The target was a sigma-70 family RNA polymerase sigma factor from Chloroflexota, possibly just one domain of the protein. Sigma factors direct bacterial RNA polymerase to promoters.

Target sequence: MDEEQVWLDQARRGDKAAFGKIIEAYQRPVYNLAYRMLNNSGEAEEAAQEAFIRAYTRLDSYNPNHKFSTWLLSITSNYCIDLIRKRRAILLNIDEPLPPHPALMSEKSSGPEPQMVQSEQEELVQKLLAELAPEYREAVVLRYWHELSYDEIAEMMDTTVSAIKSRLFRARKQLAEIGVAAGLHLESEGALAA

Starting binder, 87 residues: MSLLERARFERRRRKRLRRLLRNYKEFFERNPEALKEFLSVFHLFNPLFFRVRSRRGERSFRRFDRILEEDFEDEVERFVEEDRRRR

The site was mostly helical, with hydrophobic and aromatic target residues (Y144, W145, F169, L175, A176) among charged ones (R143, E147, K165, R172, K173). The binder met it mainly through its second and third helices. All structures and binding outcomes here came from prediction, and none was measured. Each variant was built from and compared with the current lead, initially the starting binder, and replacement positions refer to the binder.

Changing S to A at position 40 and R to I at position 63 was predicted to impair binding severely. In the binder's second helix, S40 had only grazed target A176 and L186, while R63 in the third had formed a salt bridge with target E147. Isoleucine cannot pair with a carboxylate, a plausible cost, but the variant could not be placed reliably on the target.

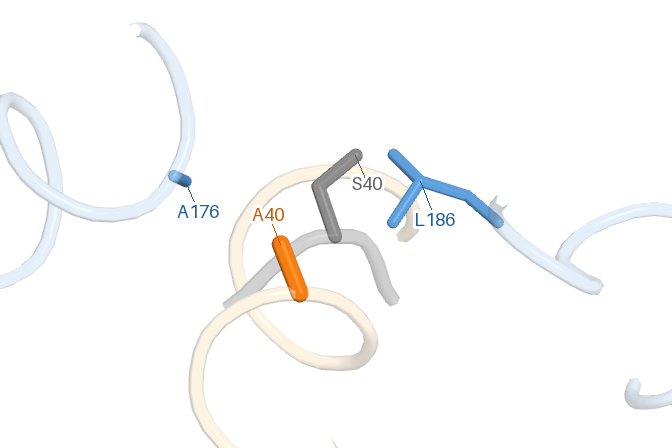
S to A at position 40 near target A176 and L186, with the old side chain gray, the new one orange and target residues blue. The close-ups each come from a single predicted structure, whose polar contacts are dashed; the text follows the consensus of the predictions, so the two can differ.

A variant with R to T at position 51, D to Q at 74, R to Q at 78 and E to L at 82 came out behind in the prediction. Binder R78 had lain against target K165, S166 and F169 and hydrogen-bonded to S166. In the shifted pose, the shorter glutamine only brushed that area. Binder Q74 gained a hydrogen bond to target K165 and contact with Y150, apparently too little to compensate, while positions 51 and 82 lost marginal contacts.

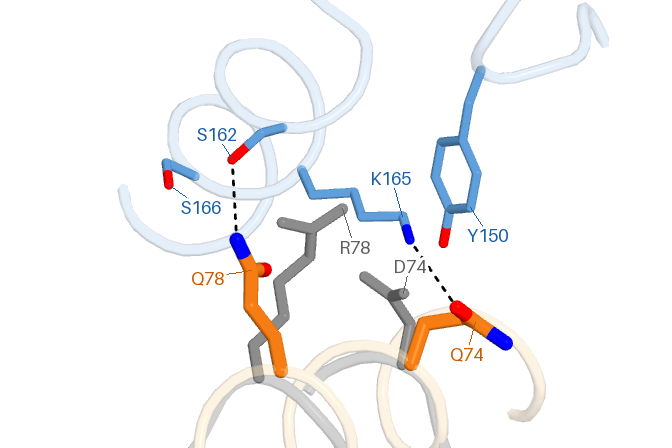
R to Q at position 78 and D to Q at 74 with target Y150, S162, K165 and S166, the old binder overlaid on the new pose.

Combining R to I at position 63 with I to V at 67 was expected to reduce affinity sharply. Binder I67 had rested against target R143, Y144 and E147. A smaller valine there, along with the loss of the neighbouring salt bridge, may have loosened the third helix, though no dependable pose emerged to show it.

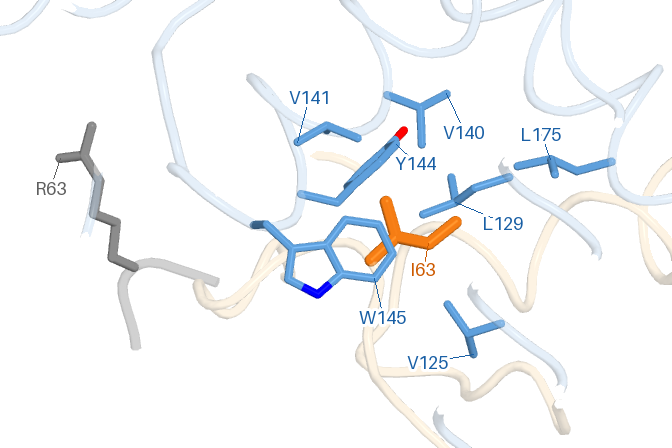
R to I at position 63, overlaid on the earlier pose, with target residues including V140, Y144 and W145.

With E to V at position 37 and L to K at 68, the modelled interaction got much weaker. Binder E37 had formed a salt bridge with target K173, which valine cannot do. L68 had no consistent target contact, but a charge there might have disturbed the binder's own packing. The binding geometry was left uncertain.

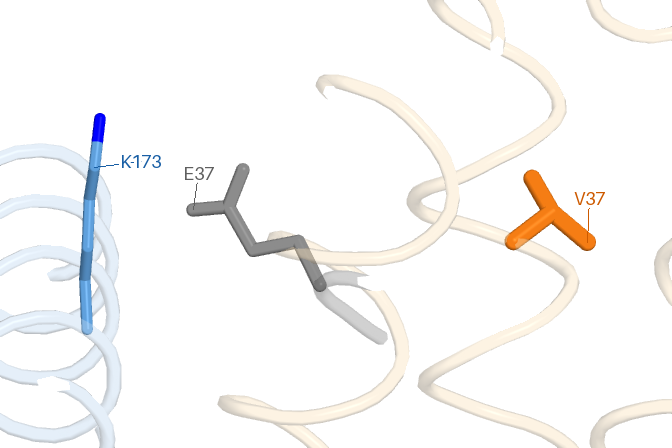
E to V at position 37 with target K173, overlaid on the earlier pose.

The replacements L to I at position 44, F to I at 45, V to A at 52 and R to K at 78 were together predicted to improve binding, and this variant became the current lead. The pose shifted. Binder I44 kept target A176 but left L175, I45 traded Y144 for L175 while staying on R172, and A52 newly reached V125 and W145. Binder K78 retained the arginine's packing without its hydrogen bond.

Unchanged binder residues also gained contacts: V41 with target A176, L48 with L128, and F49 with V140. Smaller side chains may have let the second helix settle more closely into the hydrophobic surface, although no single replacement could be credited.

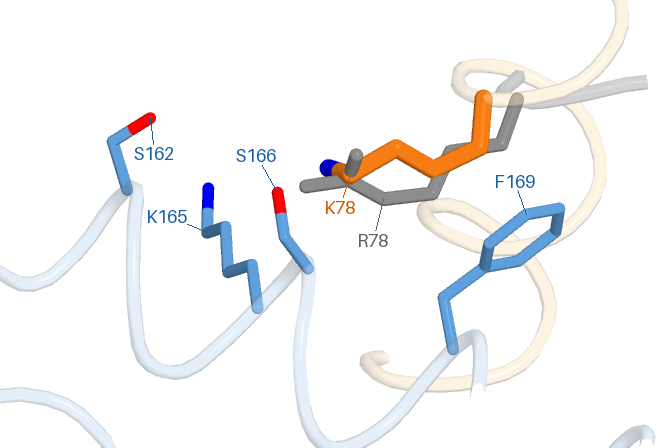
R to K at position 78 with target S162, K165, S166 and F169.

A variant carrying R to S at position 53 and E to H at 70 was predicted to bind far worse. In the current lead, binder loop residue R53 paired with target E147, and binder E70 with target R143. Neither new residue kept a lasting contact, and binder D74 and E82 also came away from target K165 and F169. The salt bridges had probably helped hold the third helix in place.

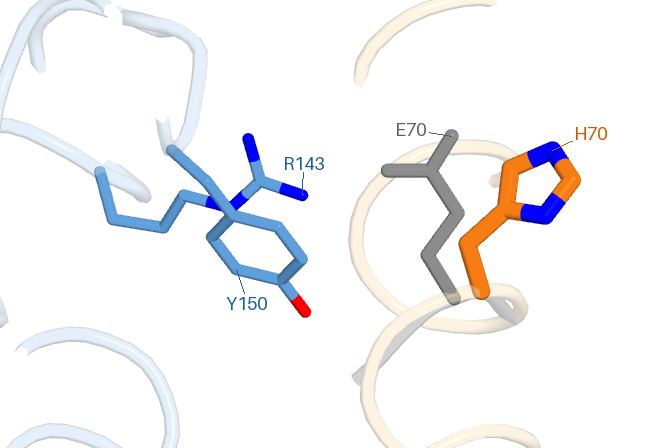
E to H at position 70 with target R143 and Y150.

Replacing E with Q at position 10 and F with H at 49 put the design far behind in the prediction. Binder E10 had no regular contact with the target, whereas F49 sat among target V140, Y144, W145 and L175. A polar histidine would suit that hydrophobic pocket poorly, making it the likelier cause, but the model found no trustworthy pose.

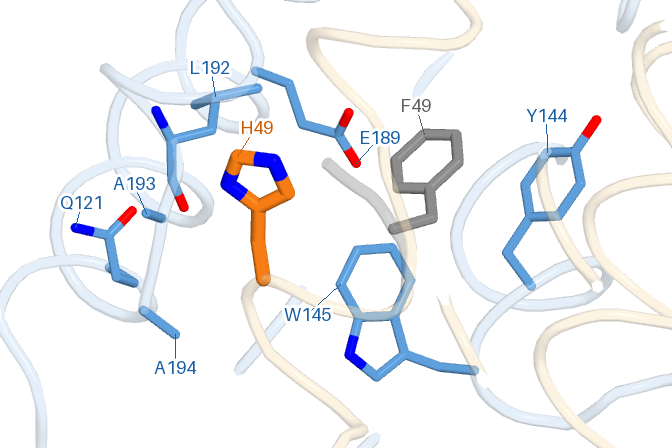
F to H at position 49, overlaid on the earlier pose, with target residues including Y144 and W145.

The set of F to V at position 49, S to Y at 60, I to D at 67 and D to Q at 71 was expected to reduce affinity greatly. Binder D71 had bridged target R143 and R172 and hydrogen-bonded to Y144 and Y150, a network that a neutral glutamine would only partly support. The variant also shrank the pocket residue at 49, put an acid beside target E147 at 67 and added bulk at the peripheral position 60. With no reliable pose, these effects could not be separated.

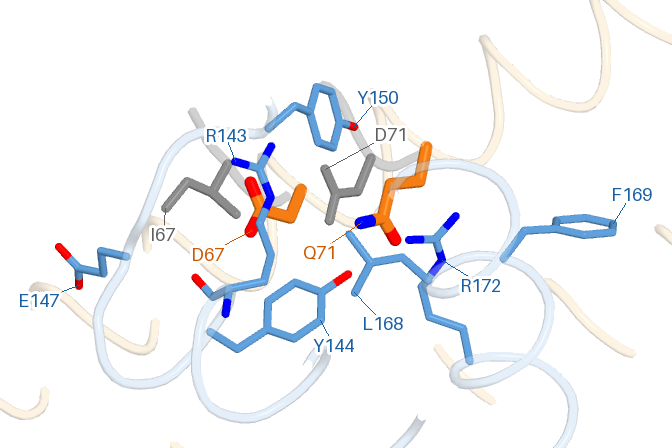
D to Q at position 71 and I to D at 67, overlaid on the earlier pose, with target residues including R143, Y144, E147 and R172.

The modelled interaction became far weaker with E to R at position 70 and D to A at 71. Both binder acids had paired with target R143, and D71 also with R172. No convincing complex was predicted, plausibly because the variant removed those partners and offered a positive charge to an already positive patch.

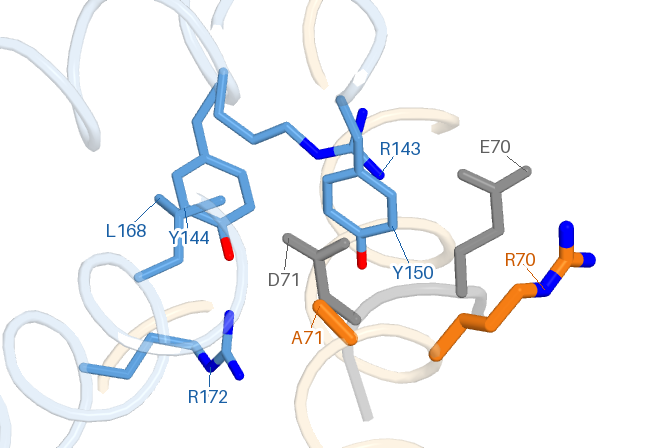
D to A at position 71 and E to R at 70, overlaid on the earlier pose, with target R143, Y144, Y150, L168 and R172.

Changing V to I at position 41 and P to K at 47 was predicted to impair binding heavily. Binder V41 had fitted against target R172 and A176, perhaps with little room to spare. P47 had no stable target contact, but proline can shape a helix. The variant's placement was uncertain, and the contacts did not settle the cause.

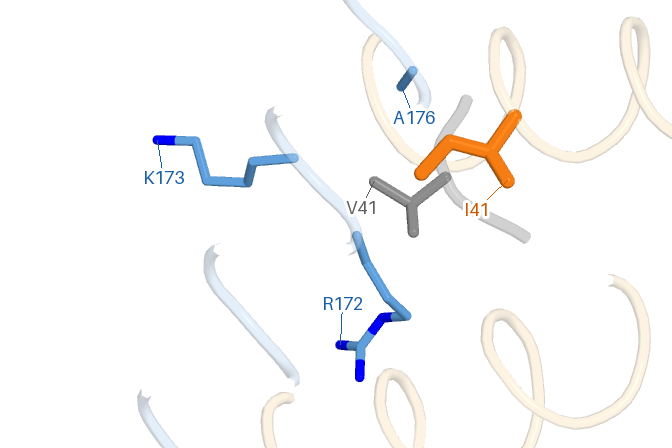
V to I at position 41 with target R172, K173 and A176.

A variant with A to F at position 52, R to H at 63, L to V at 68 and E to M at 75 was predicted to bind worse. Binder F52 added target Q121 and E122 to the alanine's contacts, and R51 gained a hydrogen bond to Q121, but binder L48 lost target L128. Binder H63 and M75 still touched target E147 and F169, respectively, without the former salt bridges to E147 and R172. Binder V68 no longer reached target Y144. These losses seemed to outweigh the added surface.

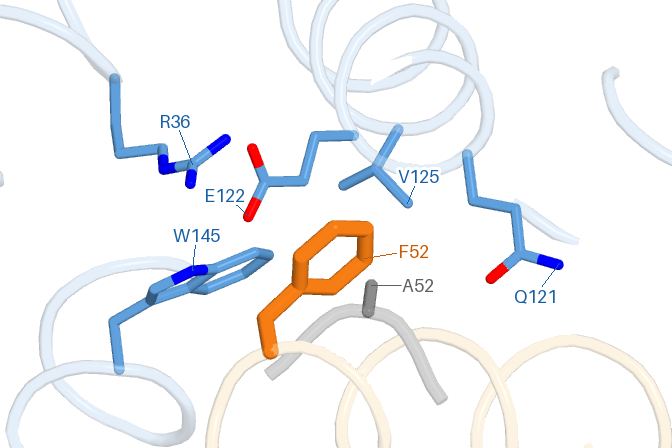
A to F at position 52 with target R36, Q121, E122, V125 and W145.

Introducing L to N at position 39, V to A at 41, R to M at 53 and L to F at 68 left the design a long way behind in the prediction, without a credible pose. Binder L39 had merely skimmed target L186. Alanine at 41 would cover less of target R172 and A176, methionine at 53 could not pair with E147, and phenylalanine at 68 might crowd Y144. Any of these could have contributed.

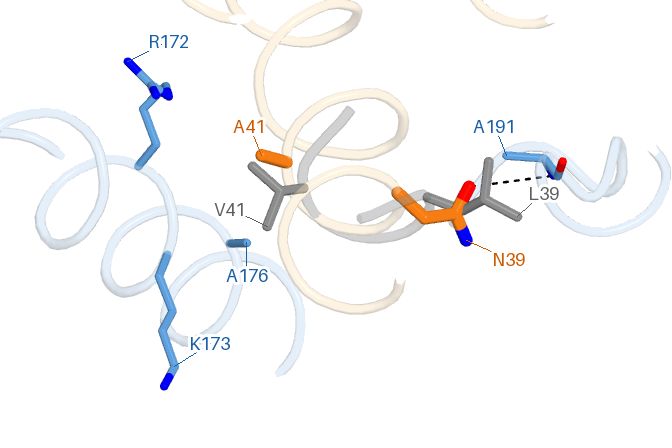
V to A at position 41 and L to N at 39 with target R172, K173, A176 and A191.

Together, V to E at position 41, F to I at 49, R to H at 53 and E to W at 75 were expected to reduce affinity substantially. Binder E41 gained a salt bridge to target R172 but lost A176, while W75 stayed on F169 and gave up the bridge to R172. Binder I49 reached target Y144 and W145 but not V140 or L175, and H53 exchanged the E147 bridge for contact with W145 and the Y144 backbone. Binder E37, S40 and L48 also lost contacts, suggesting a less well seated second helix.

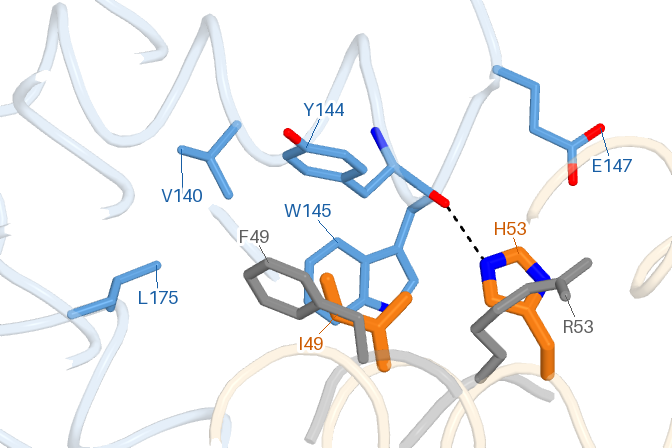
F to I at position 49 and R to H at 53 with target V140, Y144, W145, E147 and L175.

With R to L at position 51, R to I at 53, D to L at 74 and E to F at 82, the design was predicted to bind much worse. Binder L51, I53 and L74 picked up target Q121, W145 and Y150, respectively. However, the bridge from position 53 to target E147 disappeared, position 82 left F169, and binder D71 lost a backbone hydrogen bond with R172. Hydrophobic side chains appeared to be poor substitutes for charges around the rim.

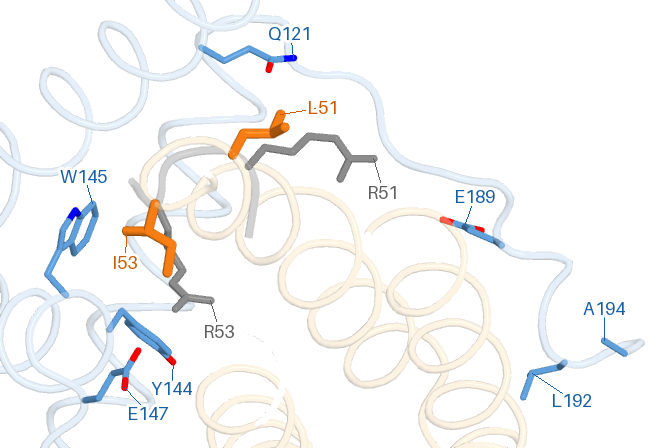
R to L at position 51 and R to I at 53 with target residues including Q121, W145 and E147.

Changing L to A at position 3 and S to R at 54 was expected to enhance affinity, and both replacements passed into the current lead. Neither original residue had a persistent target contact, nor did A3. From the binder's loop, R54 formed a salt bridge with target E122, though it also approached the like-charged target R36, and binder S40 lost target L186. The new bridge was the likeliest source of the gain, but the replacements were not tried separately.

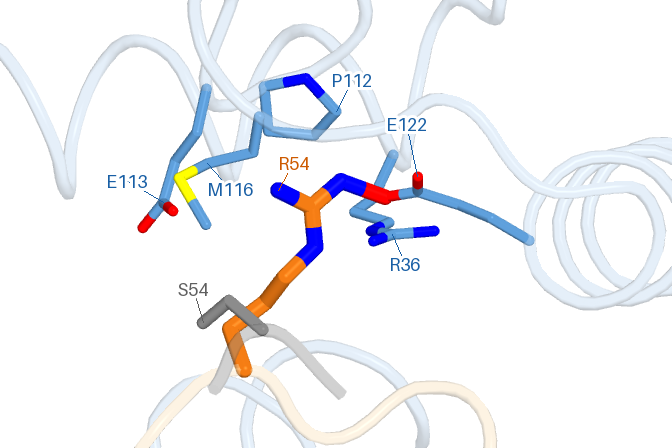
S to R at position 54 with target residues including R36 and E122.

That variant was the best overall, with a confidently modelled interface and far stronger predicted binding than the starting binder. It carried A3, I44, I45, A52, R54 and K78.

Final binder: MSALERARFERRRRKRLRRLLRNYKEFFERNPEALKEFLSVFHIINPLFFRARRRRGERSFRRFDRILEEDFEDEVEKFVEEDRRRR

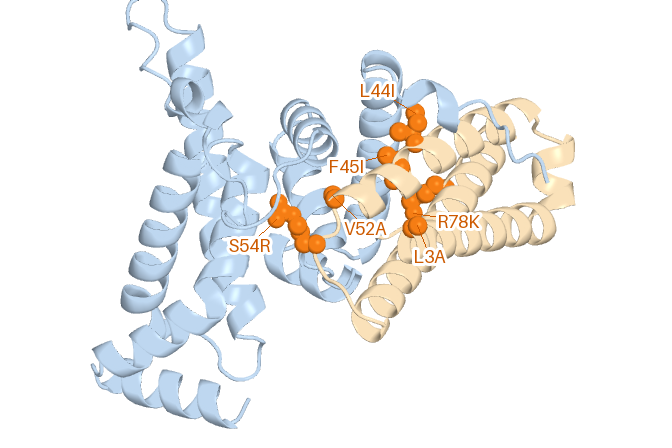
The final complex, with the target pale blue, the binder pale orange and side chains that differ from the start as orange spheres.

The predictions favored a closely fitted hydrophobic second helix: binder F49 in the pocket of target V140, Y144, W145 and L175, with compact V41, I44, I45 and A52 and with L48 against target V125 and L128. On the third helix, they favored binder I67 and L68 against target Y144, acids at 70, 71 and 75 facing target R143 and R172, and a long basic side chain at 78 along target K165, S166 and F169. At the edges, they favored binder E37 opposite target K173, R54 opposite E122 and R63 beside E147. They also favored keeping binder R53, although R55 supplied the salt bridge to target E147 in the final model.

The changes to avoid, judged only from combined replacements, were a smaller or polar residue at 49, altered size or charge at 41, loss of the acids facing the target's arginines, and trading rim charges for hydrophobic bulk.